# Fitting a nanobody to a YCII-related protein

How does a binder hold a surface where greasy side chains lie among charged ones and stretches of loop backbone? Covering the greasy parts is generally favorable, but burying a polar group without a partner has a cost. That is the problem posed by this site on a YCII-related domain-containing protein from Sordariomycetes. All structures and binding outcomes here are computed, and none has been measured.

Target: MPGQNDFLVQIPDQENALQKRMANIGAHLAHNKPLLEQGTLILSGPTLTRHPDTPAEGLSITGSVLILRTGTEEEVRRMLAKDPLAKVGVWNMDRVTVTPYRCGLWRPY

Starting nanobody: QVQLQESGGGLVQAGGSLRLSCAASGTISYILATGWYRQAPGKERELVASINLGGIIDYADSVKGRFTISRDNAKNTVYLQMNSLKPEDTAVYYCAVKAITLTGKLTWGDYWGQGTQVTVSS

Numbering runs sequentially along each chain. Each step alters the template, the best binder so far, and is judged against it.

## L32D

Binder L32, in CDR1, rests on the target's helical L29. Does L32D tend to improve or spoil binding?

Prediction: It spoils it badly.

No reliable pose emerges. A carboxylate beside leucine probably sheds water without gaining a partner.

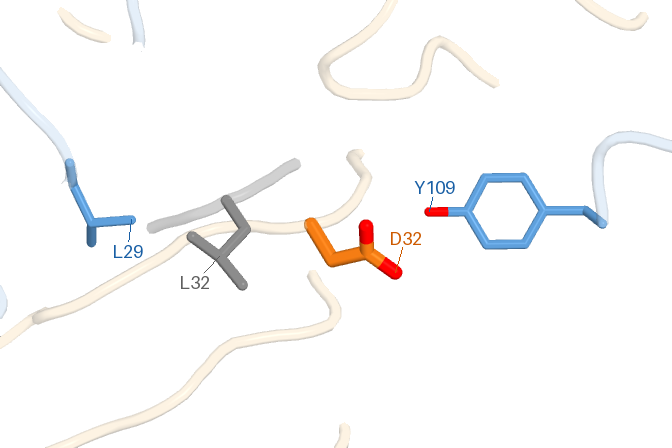
L32D beside target L29 and Y109, with the old side chain gray, the new one orange and target residues blue. Each close-up shows one of several predicted models, with close polar atoms joined by dashes; some don't hold up in repeat predictions, and the text doesn't count them.

## L32Y and L53I

Binder L32 touches target L29, and L53, in CDR2, lies against target L29, K33 and L36. How do L32Y and L53I change binding?

Prediction: They erode it severely.

The complex cannot be placed with confidence. Both sites may be sensitive to shape, but either swap could be responsible.

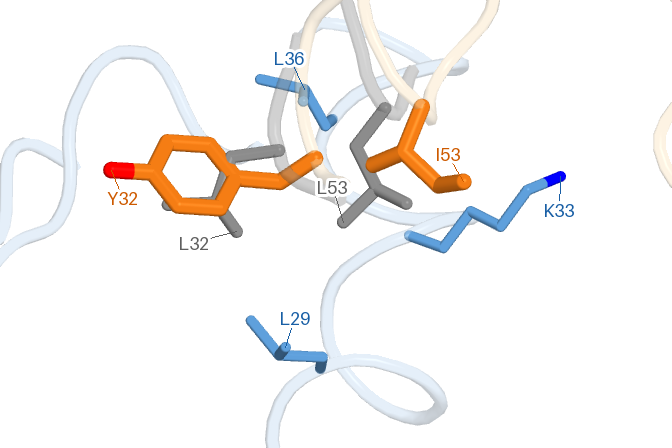
L32Y and L53I, overlaid on the earlier pose, with target L29, K33 and L36.

## N52Y and G54W

In CDR2, N52 has no consistent partner, and G54 grazes target K33, L36 and E37. Do N52Y and G54W strengthen binding?

Prediction: No, it gets much weaker.

Again the pose is uncertain. The added rings may crowd the target's helix.

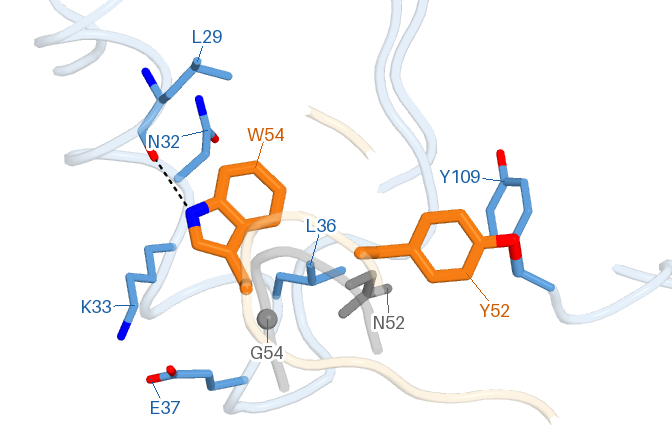
N52Y and G54W near target L29, K33, L36, E37 and Y109.

## I56L and G104S

I56, in CDR2, brushes target L36, while G104, in CDR3, brushes target Q19 and M22. Are I56L and G104S together a gain, a loss or neutral?

Prediction: A gain, and both enter the template.

Binder L56 has no lasting contact, S104 keeps glycine's light touches, and binder K105 loses its hydrogen bond to the backbone of target A56. These contacts do not explain the gain, and neither swap can claim it alone.

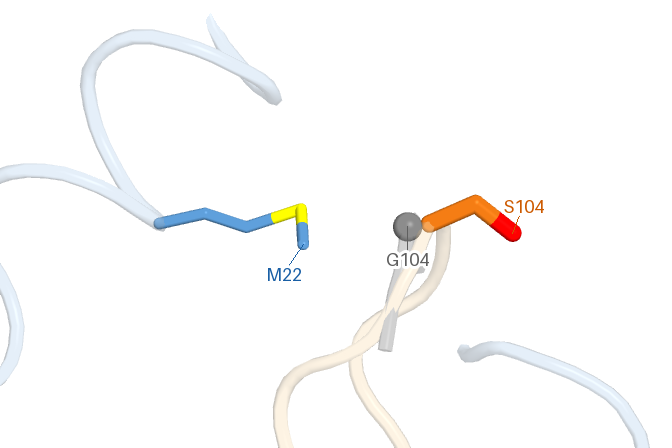
G104S beside target M22.

## Y30L and L106S

Y30, in CDR1, covers target I25, G26 and L29. L106, in CDR3, nestles against target M22, L59 and I61 and forms a backbone-to-backbone hydrogen bond with L59. Where does Y30L with L106S rank against the template?

Prediction: Far below it.

No dependable pose results, plausibly because both swaps remove nonpolar surface.

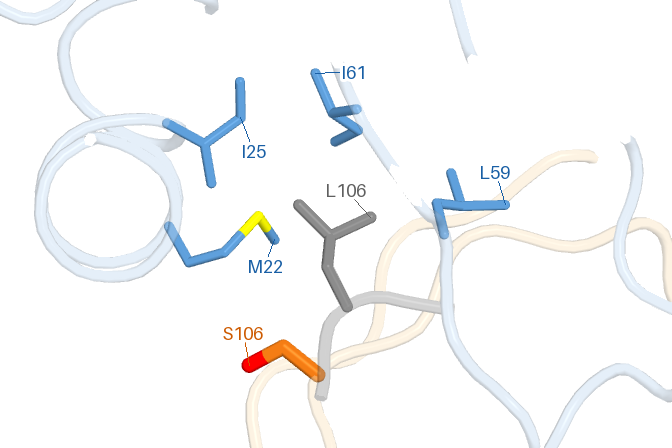
L106S with target M22, I25, L59 and I61.

## Y30L and L53I

Binder Y30 and L53 meet target L29 from different loops. Do Y30L and L53I improve or spoil binding?

Prediction: They spoil it greatly.

The pose shifts, leaving binder L30 on target K33 and I53 on target L36. Binder L32 trades target L29 for Y109, and despite other new contacts, CDR3 loses some of its hold on target M22 and G58. The original pair may help set the binder's orientation.

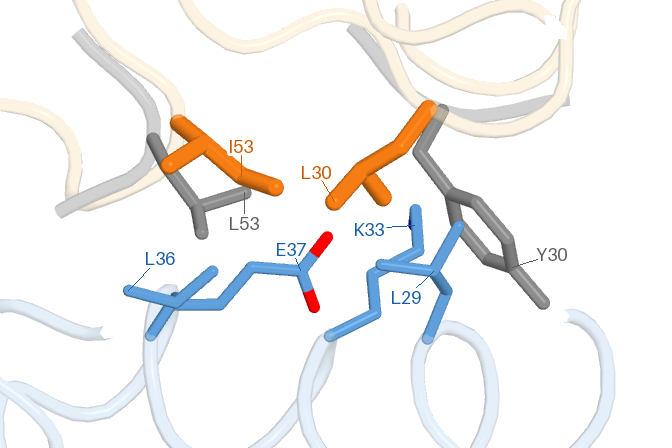
Y30L and L53I, with the old binder overlaid on the new pose, near target L29, K33, L36 and E37.

## Y30V

The ring of binder Y30 spans target I25, G26 and L29. What does Y30V do to binding?

Prediction: It erodes it.

Valine retains only target L29, apparently being too short to cover the rest.

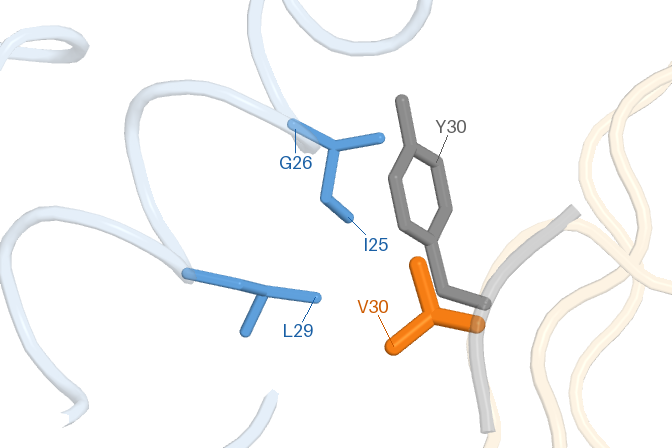
Y30V with target I25, G26 and L29.

## I100V

I100, in CDR3, leans on target I25. Does I100V strengthen binding?

Prediction: No, it gets weaker.

Valine still touches I25, and the backbone of binder A96 gains a hydrogen bond to target Y109. The contacts offer no clear explanation, though one carbon fewer may loosen the fit.

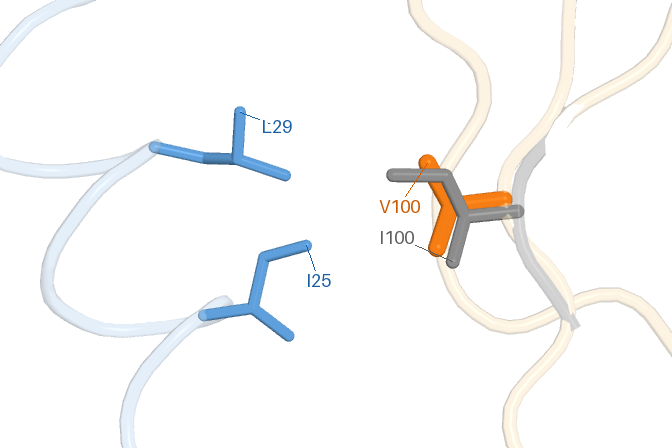
I100V with target I25 and L29.

## S104V and L106E

Binder S104 skims target Q19 and M22, while L106 sits against target M22, L59 and I61. Is S104V with L106E a gain, a loss or neutral?

Prediction: A large loss.

There is no trustworthy pose. Charge in a greasy patch is the likelier cause, though valine may contribute.

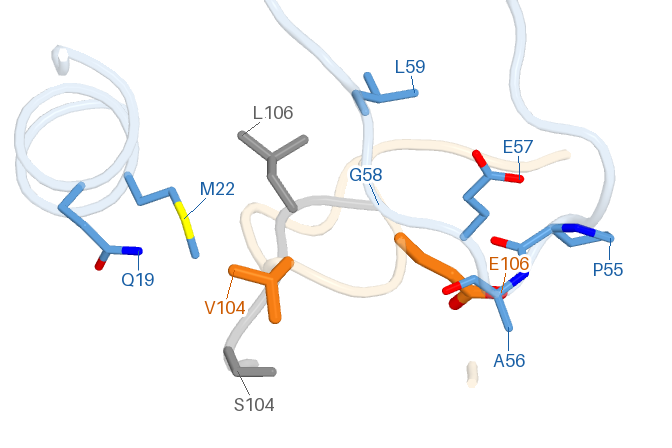
S104V and L106E, overlaid on the earlier pose, with target Q19, M22 and P55 through L59.

## G54K and I100Q

Binder G54 lies close to target K33, L36 and E37, and I100 touches target I25. Where does G54K with I100Q rank?

Prediction: Far below the template.

The pose is unresolved. Lysine may crowd the helix, or glutamine may suit I25 poorly.

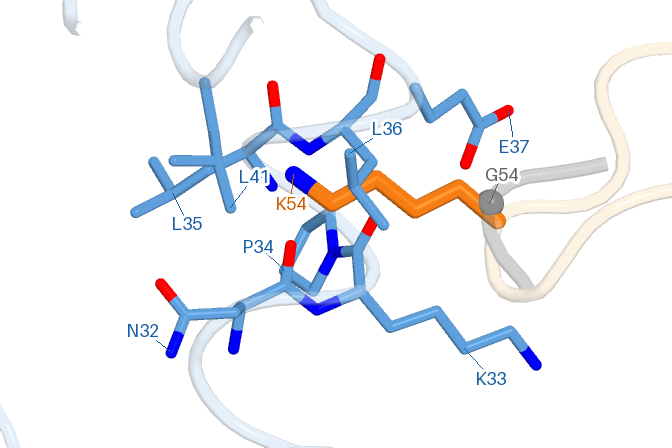
G54K, overlaid on the earlier pose, with target N32 through E37 and L41.

## L53P

Binder L53 bridges target L29, K33 and L36. Does L53P improve or spoil binding?

Prediction: It spoils it severely.

Proline loses L29 and only grazes K33 and L36. It lacks leucine's reach and may also distort CDR2.

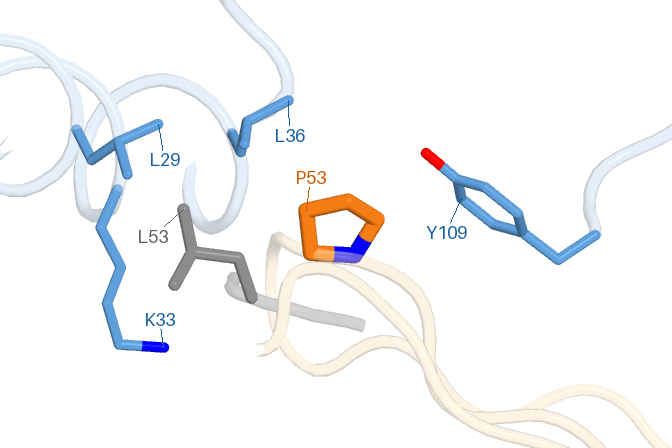
L53P with target L29, K33, L36 and Y109.

## L56Y

Binder L56 has no regular partner on the target. How does L56Y change binding?

Prediction: It leaves it about as is, so leucine stays.

Tyrosine reaches target W106 and P108. Perhaps these contacts are too exposed to matter.

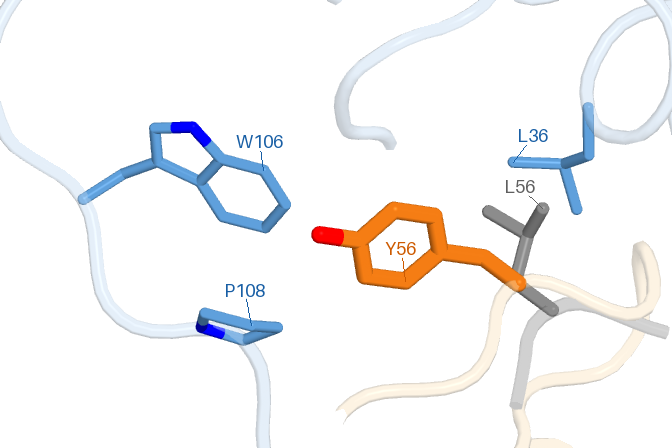
L56Y with target L36, W106 and P108.

## G54Y

Binder G54, with no side chain, just meets target K33, L36 and E37. Does G54Y strengthen binding?

Prediction: No, it becomes far weaker.

Tyrosine lies against target K33 and L36 and hydrogen-bonds to the backbone of L29, but binder L53 loses L36. The ring seems to displace a useful neighbor.

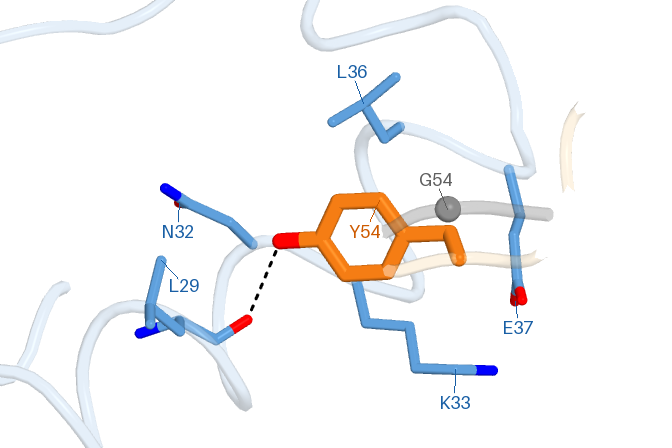
G54Y with target L29, N32, K33, L36 and E37.

## G54A and L102K

Binder G54 borders target K33, L36 and E37, and L102, in CDR3, rests on target M22 and I25. Is G54A with L102K a gain, a loss or neutral?

Prediction: A heavy loss.

Alanine meets target L36 and E37, while binder L53 again loses L36. Lysine touches target M22 and hydrogen-bonds to its backbone but gives up I25, and binder L106 stops packing against target L59 and I61. Disturbed packing in either loop could be the cause.

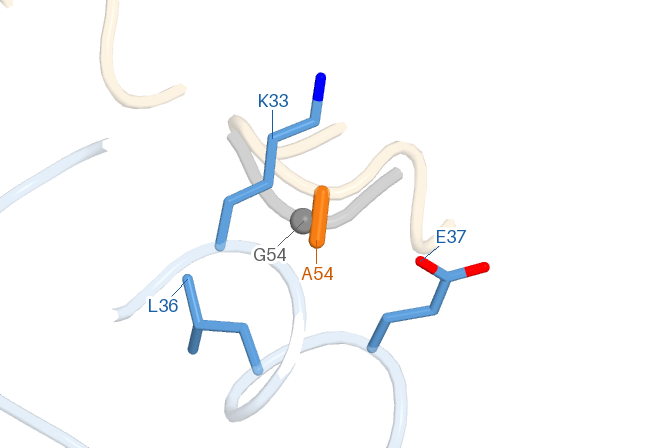
G54A with target K33, L36 and E37.

## A96F

A96, at the base of CDR3, makes no steady contact with the target. Where does A96F rank against the template?

Prediction: Above it, and F96 is carried forward.

Phenylalanine settles against target Y109. Its ring probably fills space that alanine leaves open.

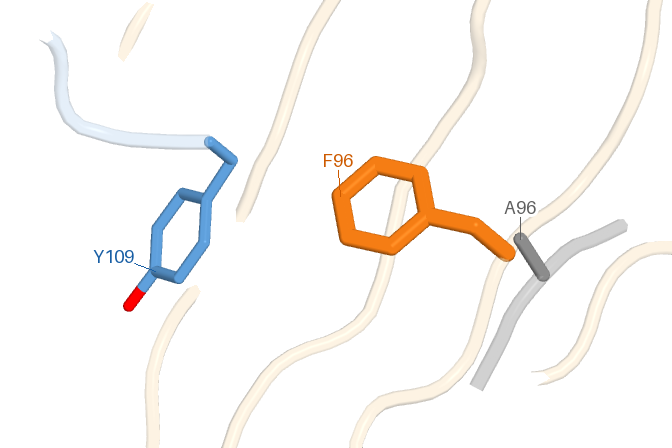
A96F beside target Y109.

## D58M and L106W

D58, in CDR2, grazes target P108, and binder L106 fits against target M22, L59 and I61. Do D58M and L106W improve or spoil binding?

Prediction: They spoil it badly.

Methionine reaches target W106 and P108, and binder L47 also gains P108. The new tryptophan keeps only target M22, losing L59, I61 and the backbone hydrogen bond. Binder S50 and T107 also let go of target Y109 and A56, respectively. Tryptophan may be too bulky, although its effect is not isolated.

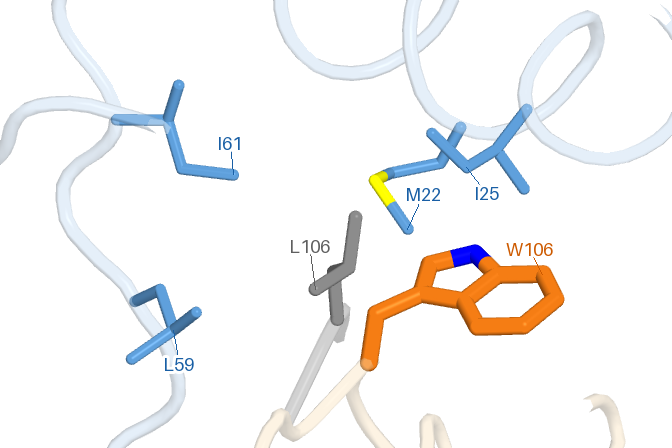
L106W with target M22, I25, L59 and I61.

## L102G

Binder L102 covers target M22 and I25. What does L102G do to binding?

Prediction: It erodes it sharply.

Glycine holds no steady contact, probably uncovering this greasy patch and perhaps loosening CDR3.

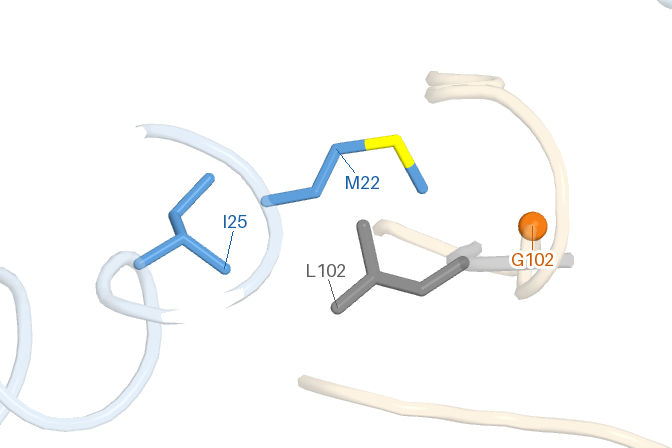
L102G with target M22 and I25.

## What this target wants

The best design carries I56L, A96F and G104S. Its modelled interface is confident, and it is predicted to bind better than the starting nanobody.

Final nanobody: QVQLQESGGGLVQAGGSLRLSCAASGTISYILATGWYRQAPGKERELVASINLGGLIDYADSVKGRFTISRDNAKNTVYLQMNSLKPEDTAVYYCFVKAITLTSKLTWGDYWGQGTQVTVSS

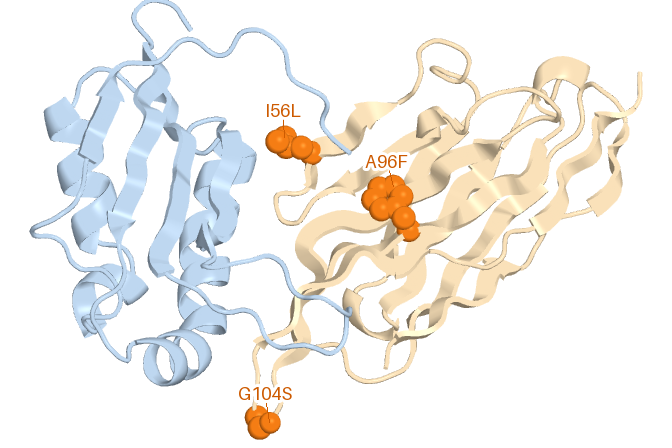
The final complex, with the target pale blue, the binder pale orange and the changed side chains as orange spheres.

The predictions favor well-fitted nonpolar side chains. Against the target's helical surface around L29, they favor tyrosine at binder position 30, leucines at 32 and 53, and glycine at 54, where every variant with a side chain fares much worse. Around target M22, I25, L59 and I61, they favor binder I100, L102 and L106, although I100's contact is not retained in the final model. Binder L106 also pairs its backbone with target L59, and W108 packs against target P46 and L59.

Target Y109 favors phenylalanine over alanine at binder position 96. In the final model it is also surrounded by binder A33, Y37, S50, N52 and K98, with Y37 hydrogen-bonding to its backbone. Binder position 56 accepts leucine or tyrosine.

The predictions argue against putting charge on the greasy patches, shortening the side chains that cover them, and adding bulk that displaces a neighbor. A new contact, even a hydrogen bond, is not expected to help if it costs more in existing packing.